# Side-chain replacements in a nanobody designed against UPF0248 protein RJ40_02325

The nanobody covered two neighbouring surfaces of UPF0248 protein RJ40_02325 from Methanomicrobia: an N-terminal helix with the loop that follows it, and a strand bearing both charged and hydrophobic side chains. All structures and outcomes were computed, and none was measured in a laboratory.

Target sequence: MRTSHKLLLRLLHDPDYDFDEVEVTYLDRGAPADRSTVRGSEIRAIEGGHFIVRPEGEEKYIPIHRLIEIRYRGRRLWERAVGGVVLE

Starting nanobody: QVQLQESGGGLVQAGGSLRLSCAASGYISDFVYSGWYRQAPGKEREFVAAIYPSGSTYYADSVKGRFTISRDNAKNTVYLQMNSLKPEDTAVYYCAALTLDSSGKNIYWGQGTQVTVSS

Co-folded model of the target and the binder:
Amino acid sequence: MRTSHKLLLRLLHDPDYDFDEVEVTYLDRGAPADRSTVRGSEIRAIEGGHFIVRPEGEEKYIPIHRLIEIRYRGRRLWERAVGGVVLE
Amino acid sequence: QVQLQESGGGLVQAGGSLRLSCAASGYISDFVYSGWYRQAPGKEREFVAAIYPSGSTYYADSVKGRFTISRDNAKNTVYLQMNSLKPEDTAVYYCAALTLDSSGKNIYWGQGTQVTVSS
């Protein structure tokens, strides 16, 4: 399982983390700079190697391997270029 | 409104097995997972296992290979089969249902059931 996938599941499952304070940036061809950012509150599910968002009432399935960055409360916890994860 | 009721807790000797059940009523269709958490005396509540709508499962490292989560959709019931129990598994076990909506992450908790593993 990818480090980014494990981090998302930890942020989701751990009751001490506020998932609404999570921000996920992913590759999104056609969007400005070919990327989009969603908050945890916009994520409807994380399963099967993807996450599901519903930004404007339509479900969008995003493979976890497209993730670029994960932030929590403004702090970067993971980014693709570095591959590191920091949880306290 | 979701209501969750655990059952099946008790006292068991180390190495033994126990099966917990969680019956749900009034469940919301947009849930992310059903699962189990536990809280030992003096410790924070910790994740144990989750089962997703697809049937996929996820376990904490401390229970992987010993515990199995499953679901019976006809009974709206989630199970936790606990094998090879250790004294460190002693805790109150909570059934949980997690939803993600526009107001954020919501966790609905059961009342808890005590599991005590004696050496």

Residues are numbered sequentially along each chain, without an antibody numbering scheme. Each variant carried two replacements in the nanobody and was compared with the working design, the best sequence up to that point.

## 1. p.Asp30Ser and p.Tyr33Ala

In the binder's CDR1 loop, Asp30 formed a salt bridge with target Arg44, and Tyr33 lay against target Leu12 and His13. For this pair of replacements, predicted binding was much lower. No reliable complex emerged. Losing the charge pair, the aromatic surface or both may have been responsible.

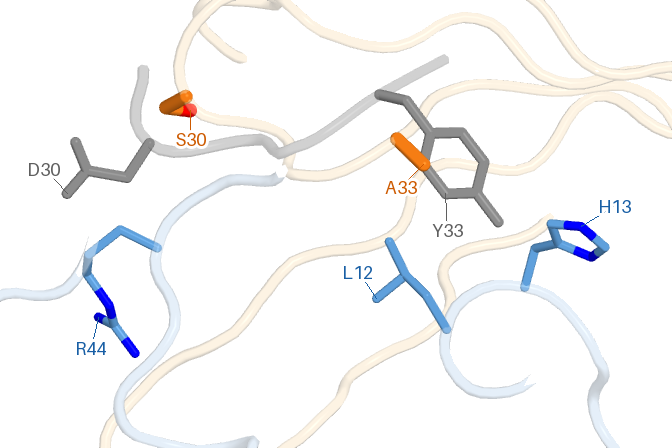
Replacements p.Asp30Ser and p.Tyr33Ala, with old side chains gray, new ones orange, and target Leu12, His13 and Arg44 blue. These views use one predicted model apiece and draw its polar contacts as dashes; some don't hold up in repeat predictions, and the text doesn't count them.

## 2. p.Tyr33Leu and p.Lys105Arg

Binder Tyr33 rested on target Leu12 and His13. Lys105, in CDR3, hydrogen-bonded to the target backbone at Leu11, Leu12, Asp14 and Tyr17 and lay against Leu12 and Phe19. With leucine and arginine, modelled binding came out far weaker than for the working design. The nanobody could not be placed with confidence, leaving no contacts to explain the loss.

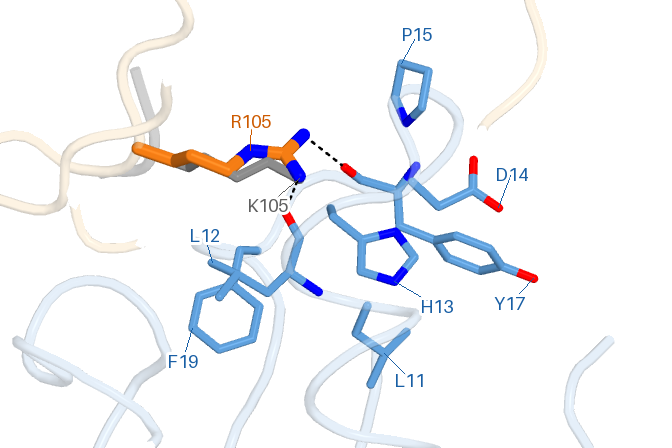
Replacement p.Lys105Arg beside target Leu12, Asp14, Tyr17 and Phe19.

## 3. p.Tyr52Val and p.Ser102Lys

Tyr52, in CDR2, hydrogen-bonded to target His13 and contacted Ile46 and Glu47, whereas binder Ser102 only grazed target Arg44. Predicted binding was greatly diminished in this variant, and its pose was uncertain. Valine cannot supply the hydrogen bond, and lysine may have been repelled by the target arginine.

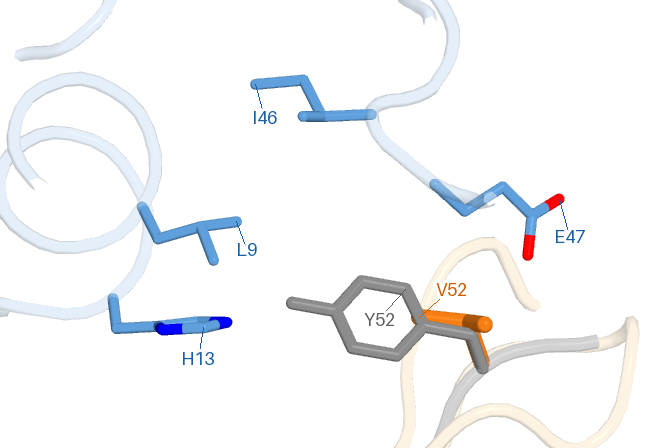
Replacement p.Tyr52Val, overlaid on the earlier pose, with target His13, Ile46 and Glu47.

## 4. p.Tyr52Phe and p.Tyr58Trp

Both CDR2 tyrosines met target His13, Tyr52 through a hydrogen bond and Tyr58 through packing that extended to target Met1 and Leu9. For these aromatic exchanges, computed binding was much lower. No dependable pose was found. The missing hydroxyl or the bulkier tryptophan could have disturbed the fit around the histidine.

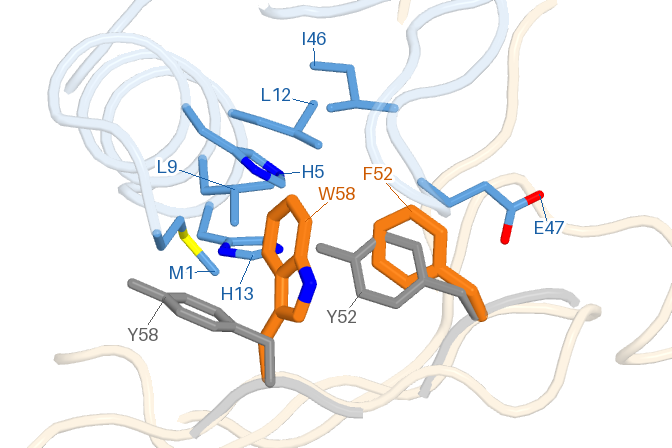
Replacements p.Tyr52Phe and p.Tyr58Trp, overlaid on the earlier pose, with target Met1, Leu9 and His13.

## 5. p.Tyr33Lys and p.Ser102Thr

Binder Tyr33 covered target Leu12 and His13, while binder Ser102 scarcely reached target Arg44. With lysine and threonine, predicted binding came out far weaker. The arrangement of the chains was unresolved, although a charge beside the target's hydrophobic Leu12 was a plausible cost.

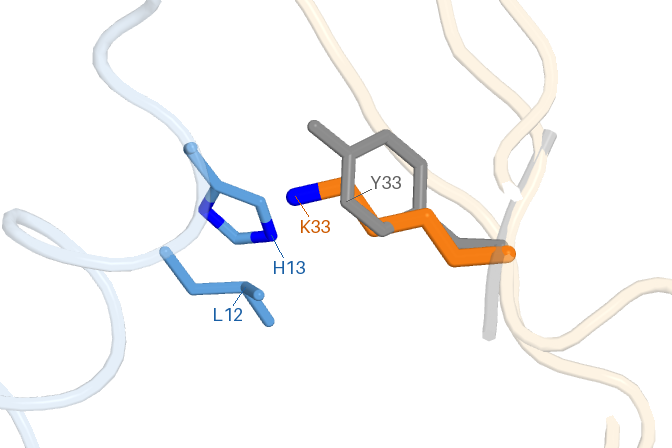
Replacement p.Tyr33Lys, overlaid on the earlier pose, with target Leu12 and His13.

## 6. p.Pro53Arg and p.Leu98Met

Pro53 in CDR2 brushed target Glu47, and Leu98 in CDR3 sat against target Leu12. The variant showed sharply diminished binding in the prediction, with no trustworthy pose. Both new residues are more flexible than those they replaced, which may have loosened the binding surface.

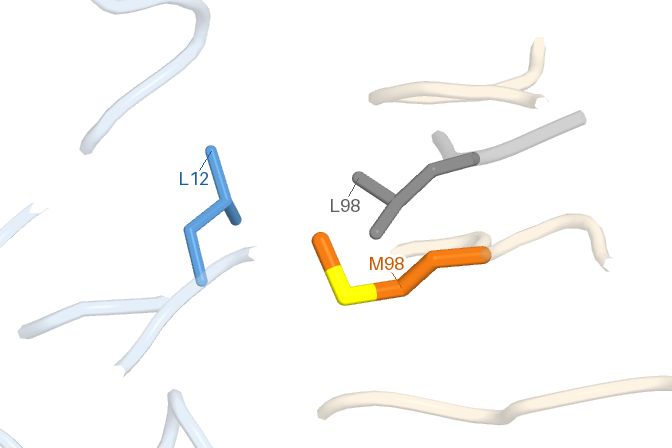
Replacement p.Leu98Met beside target Leu12.

## 7. p.Ser34Pro and p.Lys105Arg

Ser34 in CDR1 had no persistent target contact, whereas binder Lys105 engaged the backbone where the target helix ends. For this combination, predicted binding was much higher, and the variant replaced the start as the working design.

Arg105 kept the lysine's partners, and Pro34 likewise made no lasting contact. Binder Tyr33 gained a hydrogen bond to the target Ile46 backbone and left target His13, against which binder Tyr52 and Leu98 now packed. Binder Tyr58 lost target Met1. Proline may have reorganized its neighbours by restricting the backbone, but neither replacement was tested alone.

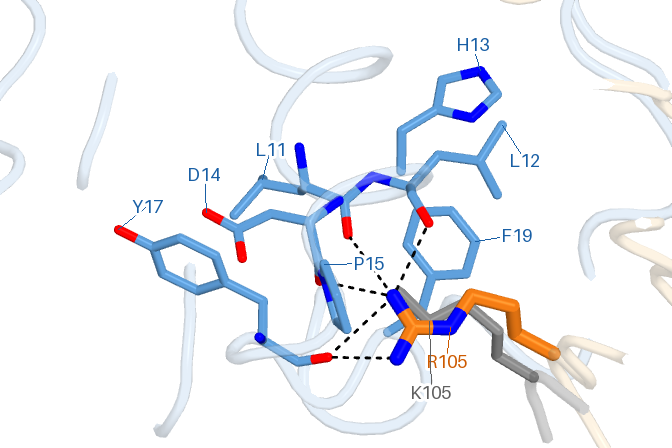
Replacement p.Lys105Arg with target Leu11, Leu12, Asp14, Tyr17 and Phe19.

## 8. p.Tyr52Ser and p.Asp101Tyr

Binder Tyr52 hydrogen-bonded to target His13 and lay against it and Glu47. Asp101, in CDR3, skimmed target Ser41 and Arg44. With both replaced, modelled binding came out weaker than for the working design.

Ser52 hydrogen-bonded to target Glu47 instead, Tyr101 stayed peripheral, and binder Tyr33 shifted from target Leu12 to His13. The new bond probably did not make up for the lost ring.

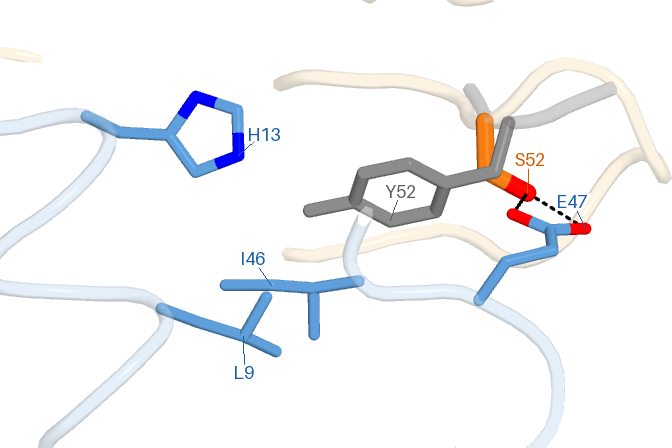
Replacement p.Tyr52Ser with target Leu9, His13, Ile46 and Glu47.

## 9. p.Tyr58Phe and p.Asp101Asn

Binder Tyr58 leaned on target Leu9 and His13, and binder Asp101 lay at the fringe, by target Ser41 and Arg44. Predicted binding was enhanced, and both replacements were carried forward.

Phe58 retained the tyrosine's partners and added target Met1 and Arg10, while Asn101 remained marginal. Without a hydroxyl to keep solvated, the ring may have settled closer to the helix, though a contribution from the lost charge was not excluded.

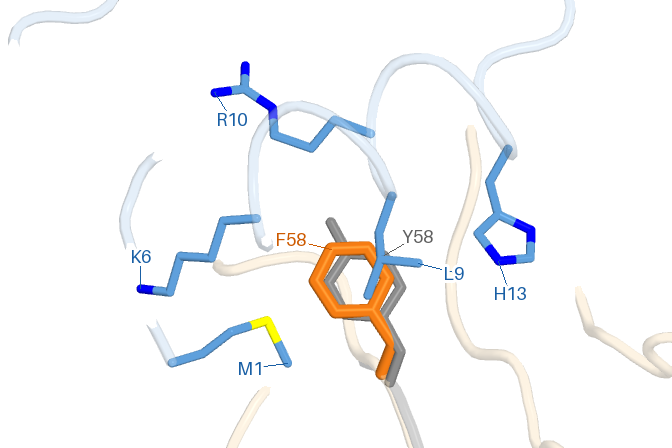
Replacement p.Tyr58Phe with target Met1, Leu9, Arg10 and His13.

## 10. p.Tyr33Ala and p.Arg105Lys

Binder Tyr33 touched target Leu12 and hydrogen-bonded to the Ile46 backbone. Binder Arg105 bonded to the target backbone at Leu12, Asp14 and Tyr17. For this pair, computed binding was about steady, and the working design was retained.

Lys105 reproduced the arginine's contacts, but Ala33 only grazed target His13. Binder Phe31 gained target Ile46 and Glu47, and binder Asp30 formed a salt bridge with target Arg54. These gains may have offset the missing ring and the lost contacts of binder Leu100 and Trp109 with target Phe19 and Pro15, respectively.

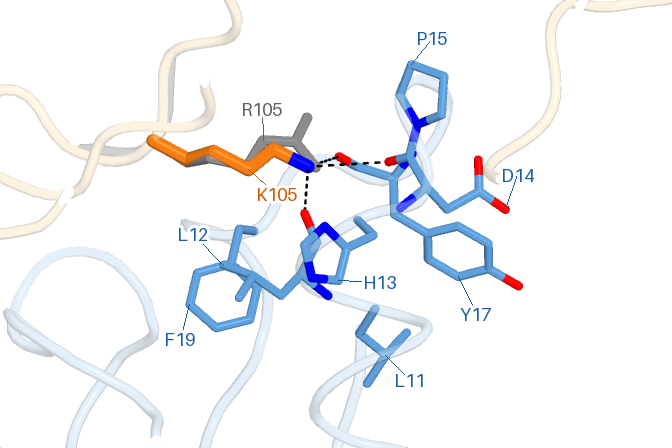
Replacement p.Arg105Lys beside target Leu12, Asp14, Tyr17 and Phe19.

## 11. p.Tyr33Asp and p.Arg105Lys

Binder Tyr33 spanned target Leu12 and Ile46, and binder Arg105 held the end of the helix. With aspartate and lysine, predicted binding came out far weaker.

Lys105 again kept the backbone bonds, but Asp33 found no stable partner, and binder Phe58 lost target Arg10. Only position 33 differed from variant 10, which tied the loss to aspartate. Its carboxylate probably lost access to water near a hydrophobic patch and gained nothing in return.

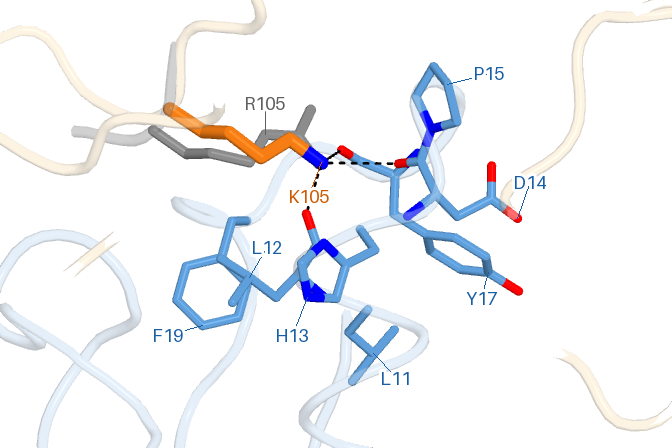
Replacement p.Arg105Lys with target Leu12, Asp14, Pro15 and Tyr17.

## 12. p.Ala50Gly and p.Ser54Pro

In CDR2, Ala50 lightly touched target His13, as Ser54 did target Glu47. Modelled binding was greatly diminished in the variant.

Gly50 made no consistent contact, and Pro54 just reached target Gly48. Binder Tyr52 gained target Leu9 but lost both its hydrogen bond and its packing with His13. Glycine and proline each alter backbone freedom, so a reshaped loop may have displaced the tyrosine.

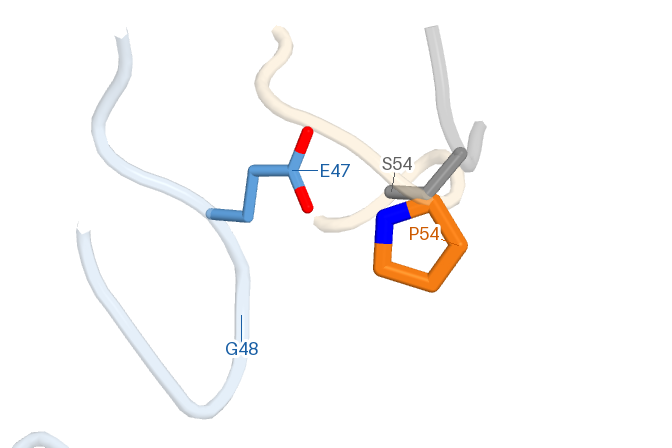
Replacement p.Ser54Pro beside target Glu47 and Gly48.

## 13. p.Phe58Tyr and p.Arg105Lys

Binder Phe58 covered target Met1, Leu9, Arg10 and His13, while binder Arg105 bonded to the backbone around the helix end. For these two reversions, predicted binding was lower.

Tyr58 lost target Met1 and Arg10, whereas Lys105 kept the arginine's partners. This mirrored variant 9 and suggested that the hydroxyl suited this face of the helix poorly.

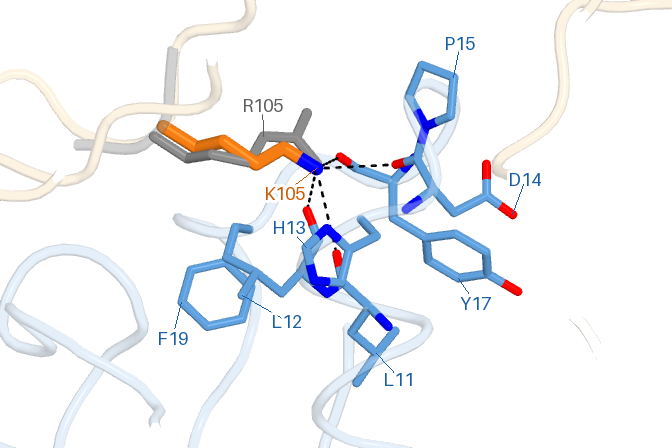
Replacement p.Arg105Lys near target Leu12, His13, Asp14 and Tyr17.

## 14. p.Ala50Tyr and p.Arg105Lys

Binder Ala50 sat just within reach of target His13, and binder Arg105 engaged target Leu12, Asp14, Tyr17 and Phe19. With tyrosine and lysine, computed binding came out far weaker. No credible complex was obtained. Because lysine had been accommodated in variant 10, crowding by the large ring at position 50 was the likelier cause.

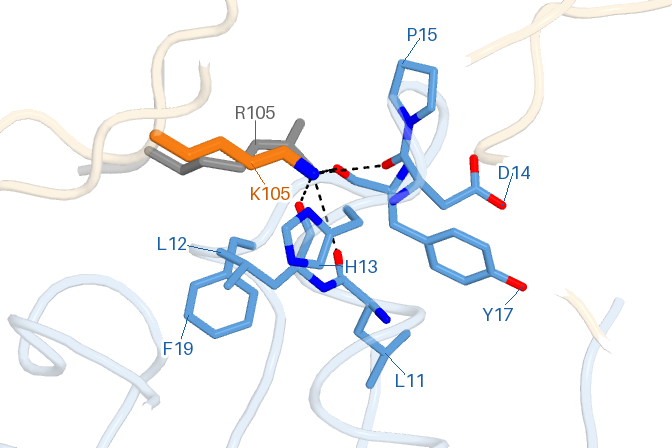
Replacement p.Arg105Lys with target Leu12, Asp14, Tyr17 and Phe19.

## 15. p.Tyr33Thr and p.Pro53His

Binder Tyr33 contacted target Leu12 and the Ile46 backbone, and binder Pro53 brushed target Glu47. Predicted binding was roughly preserved, and the working design stayed unchanged.

Thr33 only skimmed target His13, but His53 made a backbone hydrogen bond with target Glu47, and binder Leu100 gained target Ile43. These additions may have balanced the loss of the tyrosine.

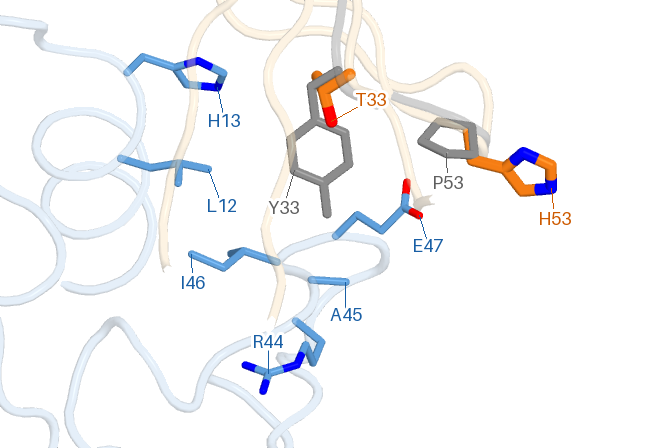
Replacements p.Tyr33Thr and p.Pro53His with target Leu12, His13, Ile46 and Glu47.

## 16. p.Tyr33Asp and p.Phe58Tyr

Binder Tyr33 bridged target Leu12 and Ile46, while binder Phe58 lay along the helix. For this variant, modelled binding was much lower.

Asp33 again lacked a lasting contact, and Tyr58 lost target Arg10 while keeping Met1, Leu9 and His13. Variants 11 and 13 suggested that both replacements were costly, the unpaired charge probably more so.

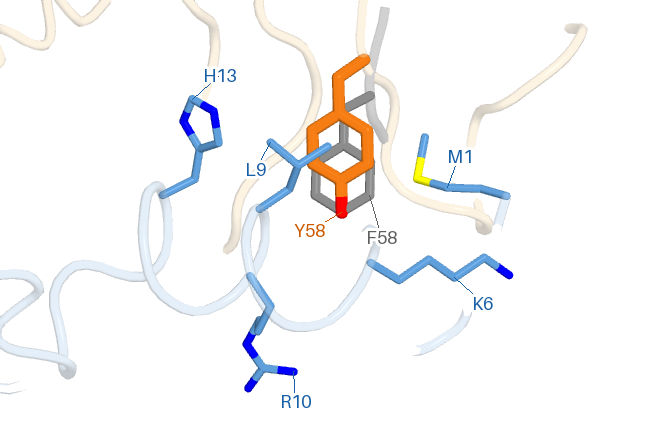
Replacement p.Phe58Tyr with target Met1, Leu9, Arg10 and His13.

## 17. p.Leu98Phe and p.Leu100Phe

In CDR3, Leu98 fitted against target Leu12 and His13, and Leu100 against target Leu12, Phe19 and Arg44. With phenylalanine at both positions, predicted binding came out far weaker. The nanobody had no well-defined placement. Both side chains remained hydrophobic, so the size or shape of one or both rings was the probable obstacle.

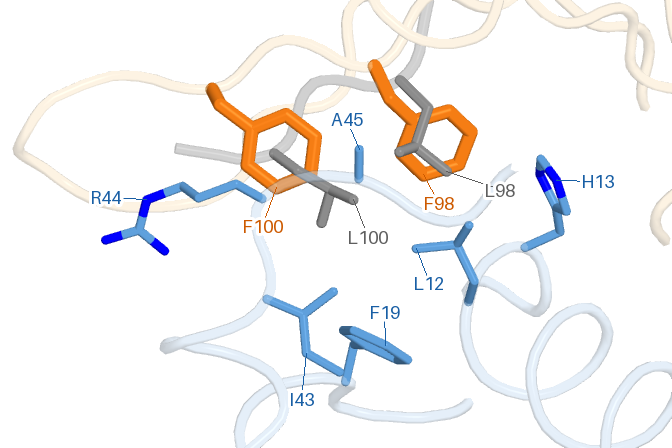
Replacements p.Leu98Phe and p.Leu100Phe, overlaid on the earlier pose, with target Leu12, His13, Phe19 and Arg44.

## 18. p.Tyr33Leu and p.Asn101Asp

Binder Tyr33 met target Leu12 and the Ile46 backbone, while binder Asn101 hardly reached target Ser41 and Arg44. Computed binding was enhanced, and the variant became the working design.

Leu33 rested on target His13, and Asp101 made a backbone hydrogen bond with target Arg44. Binder Phe31 gained target Ile46, and binder Arg105 added a backbone hydrogen bond with target Asp20, although binder Tyr52 no longer packed against His13. A compact hydrophobic side chain and a negative charge near target Arg44 may both have helped.

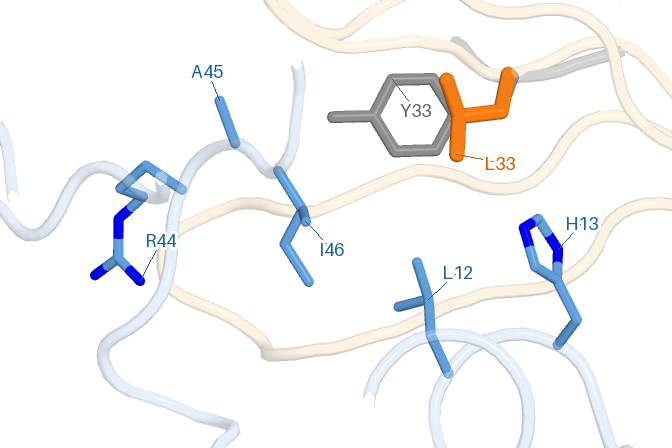
Replacement p.Tyr33Leu with target Leu12, His13, Arg44 and Ile46.

## 19. p.Pro53Lys and p.Arg105Ile

Binder Pro53 now lay against target Glu47, and binder Arg105 hydrogen-bonded to target Leu12, Asp14, Tyr17 and Asp20. For these replacements, predicted binding was much lower, and no reliable pose remained. An isoleucine side chain cannot donate hydrogen bonds, which offered a likely explanation, although Lys53 may also have contributed.

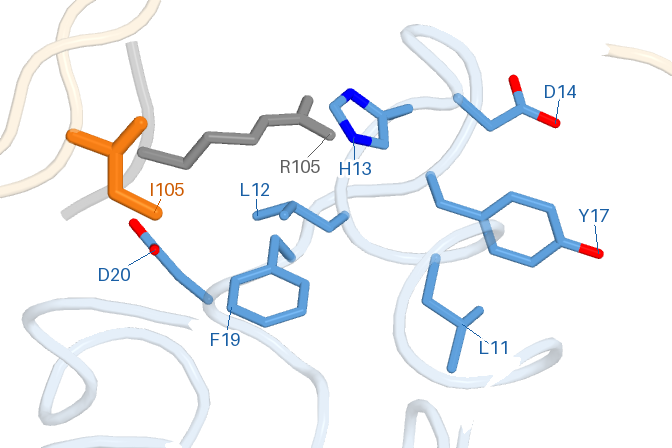
Replacement p.Arg105Ile, overlaid on the earlier pose, with target Leu12, Asp14, Tyr17 and Asp20.

## The resulting design and the target's preferences

Variant 18 was the best overall, with a confidently modelled interface and far stronger predicted binding than the start. It carried p.Tyr33Leu, p.Ser34Pro, p.Tyr58Phe and p.Lys105Arg, position 101 having returned to aspartate.

Final nanobody: QVQLQESGGGLVQAGGSLRLSCAASGYISDFVLPGWYRQAPGKEREFVAAIYPSGSTFYADSVKGRFTISRDNAKNTVYLQMNSLKPEDTAVYYCAALTLDSSGRNIYWGQGTQVTVSS

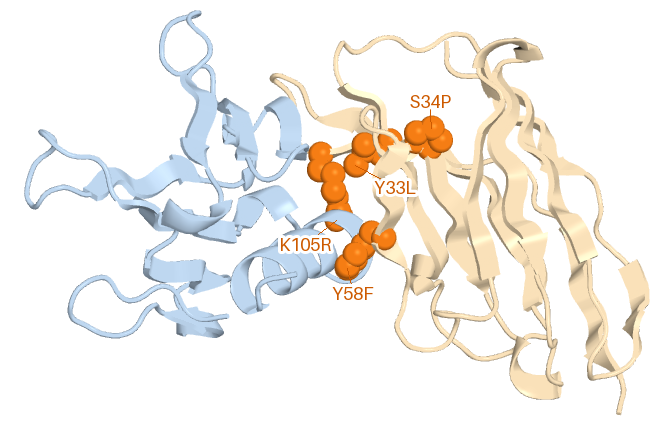
The final complex, with the target pale blue, the binder pale orange, and side chains that differ from the start as orange spheres.

The predictions favored a close, mostly hydrophobic enclosure of target Leu12 and His13. Binder Leu33, Tyr52, Phe58 and Leu98 surrounded the histidine together with framework Tyr37 and Phe47, and binder Leu100 linked target Leu12 and Phe19 to the strand. Position 52 appeared to need a ring with a hydrogen-bonding hydroxyl, and position 58 did best with a plain phenyl ring. Binder Tyr37, Ile107 and Trp109 covered target Pro15 but were never varied.

At binder position 105, the predictions favored a long, positively charged hydrogen-bond donor. Arginine and lysine both reached the backbone at the end of the target helix, a place where carbonyl groups typically lack partners.

Context mattered, since Leu33 and Arg105 fared poorly together in the starting sequence yet belonged to the best design alongside Pro34 and Phe58. With Pro34 present, binder position 33 accommodated several uncharged side chains. The predictions argued most clearly against aspartate there and, on the evidence of paired replacements only, against bulk at 50, glycine at 50 with proline at 54, phenylalanine at both 98 and 100, and loss of the side-chain hydrogen bonds at 52 or 105.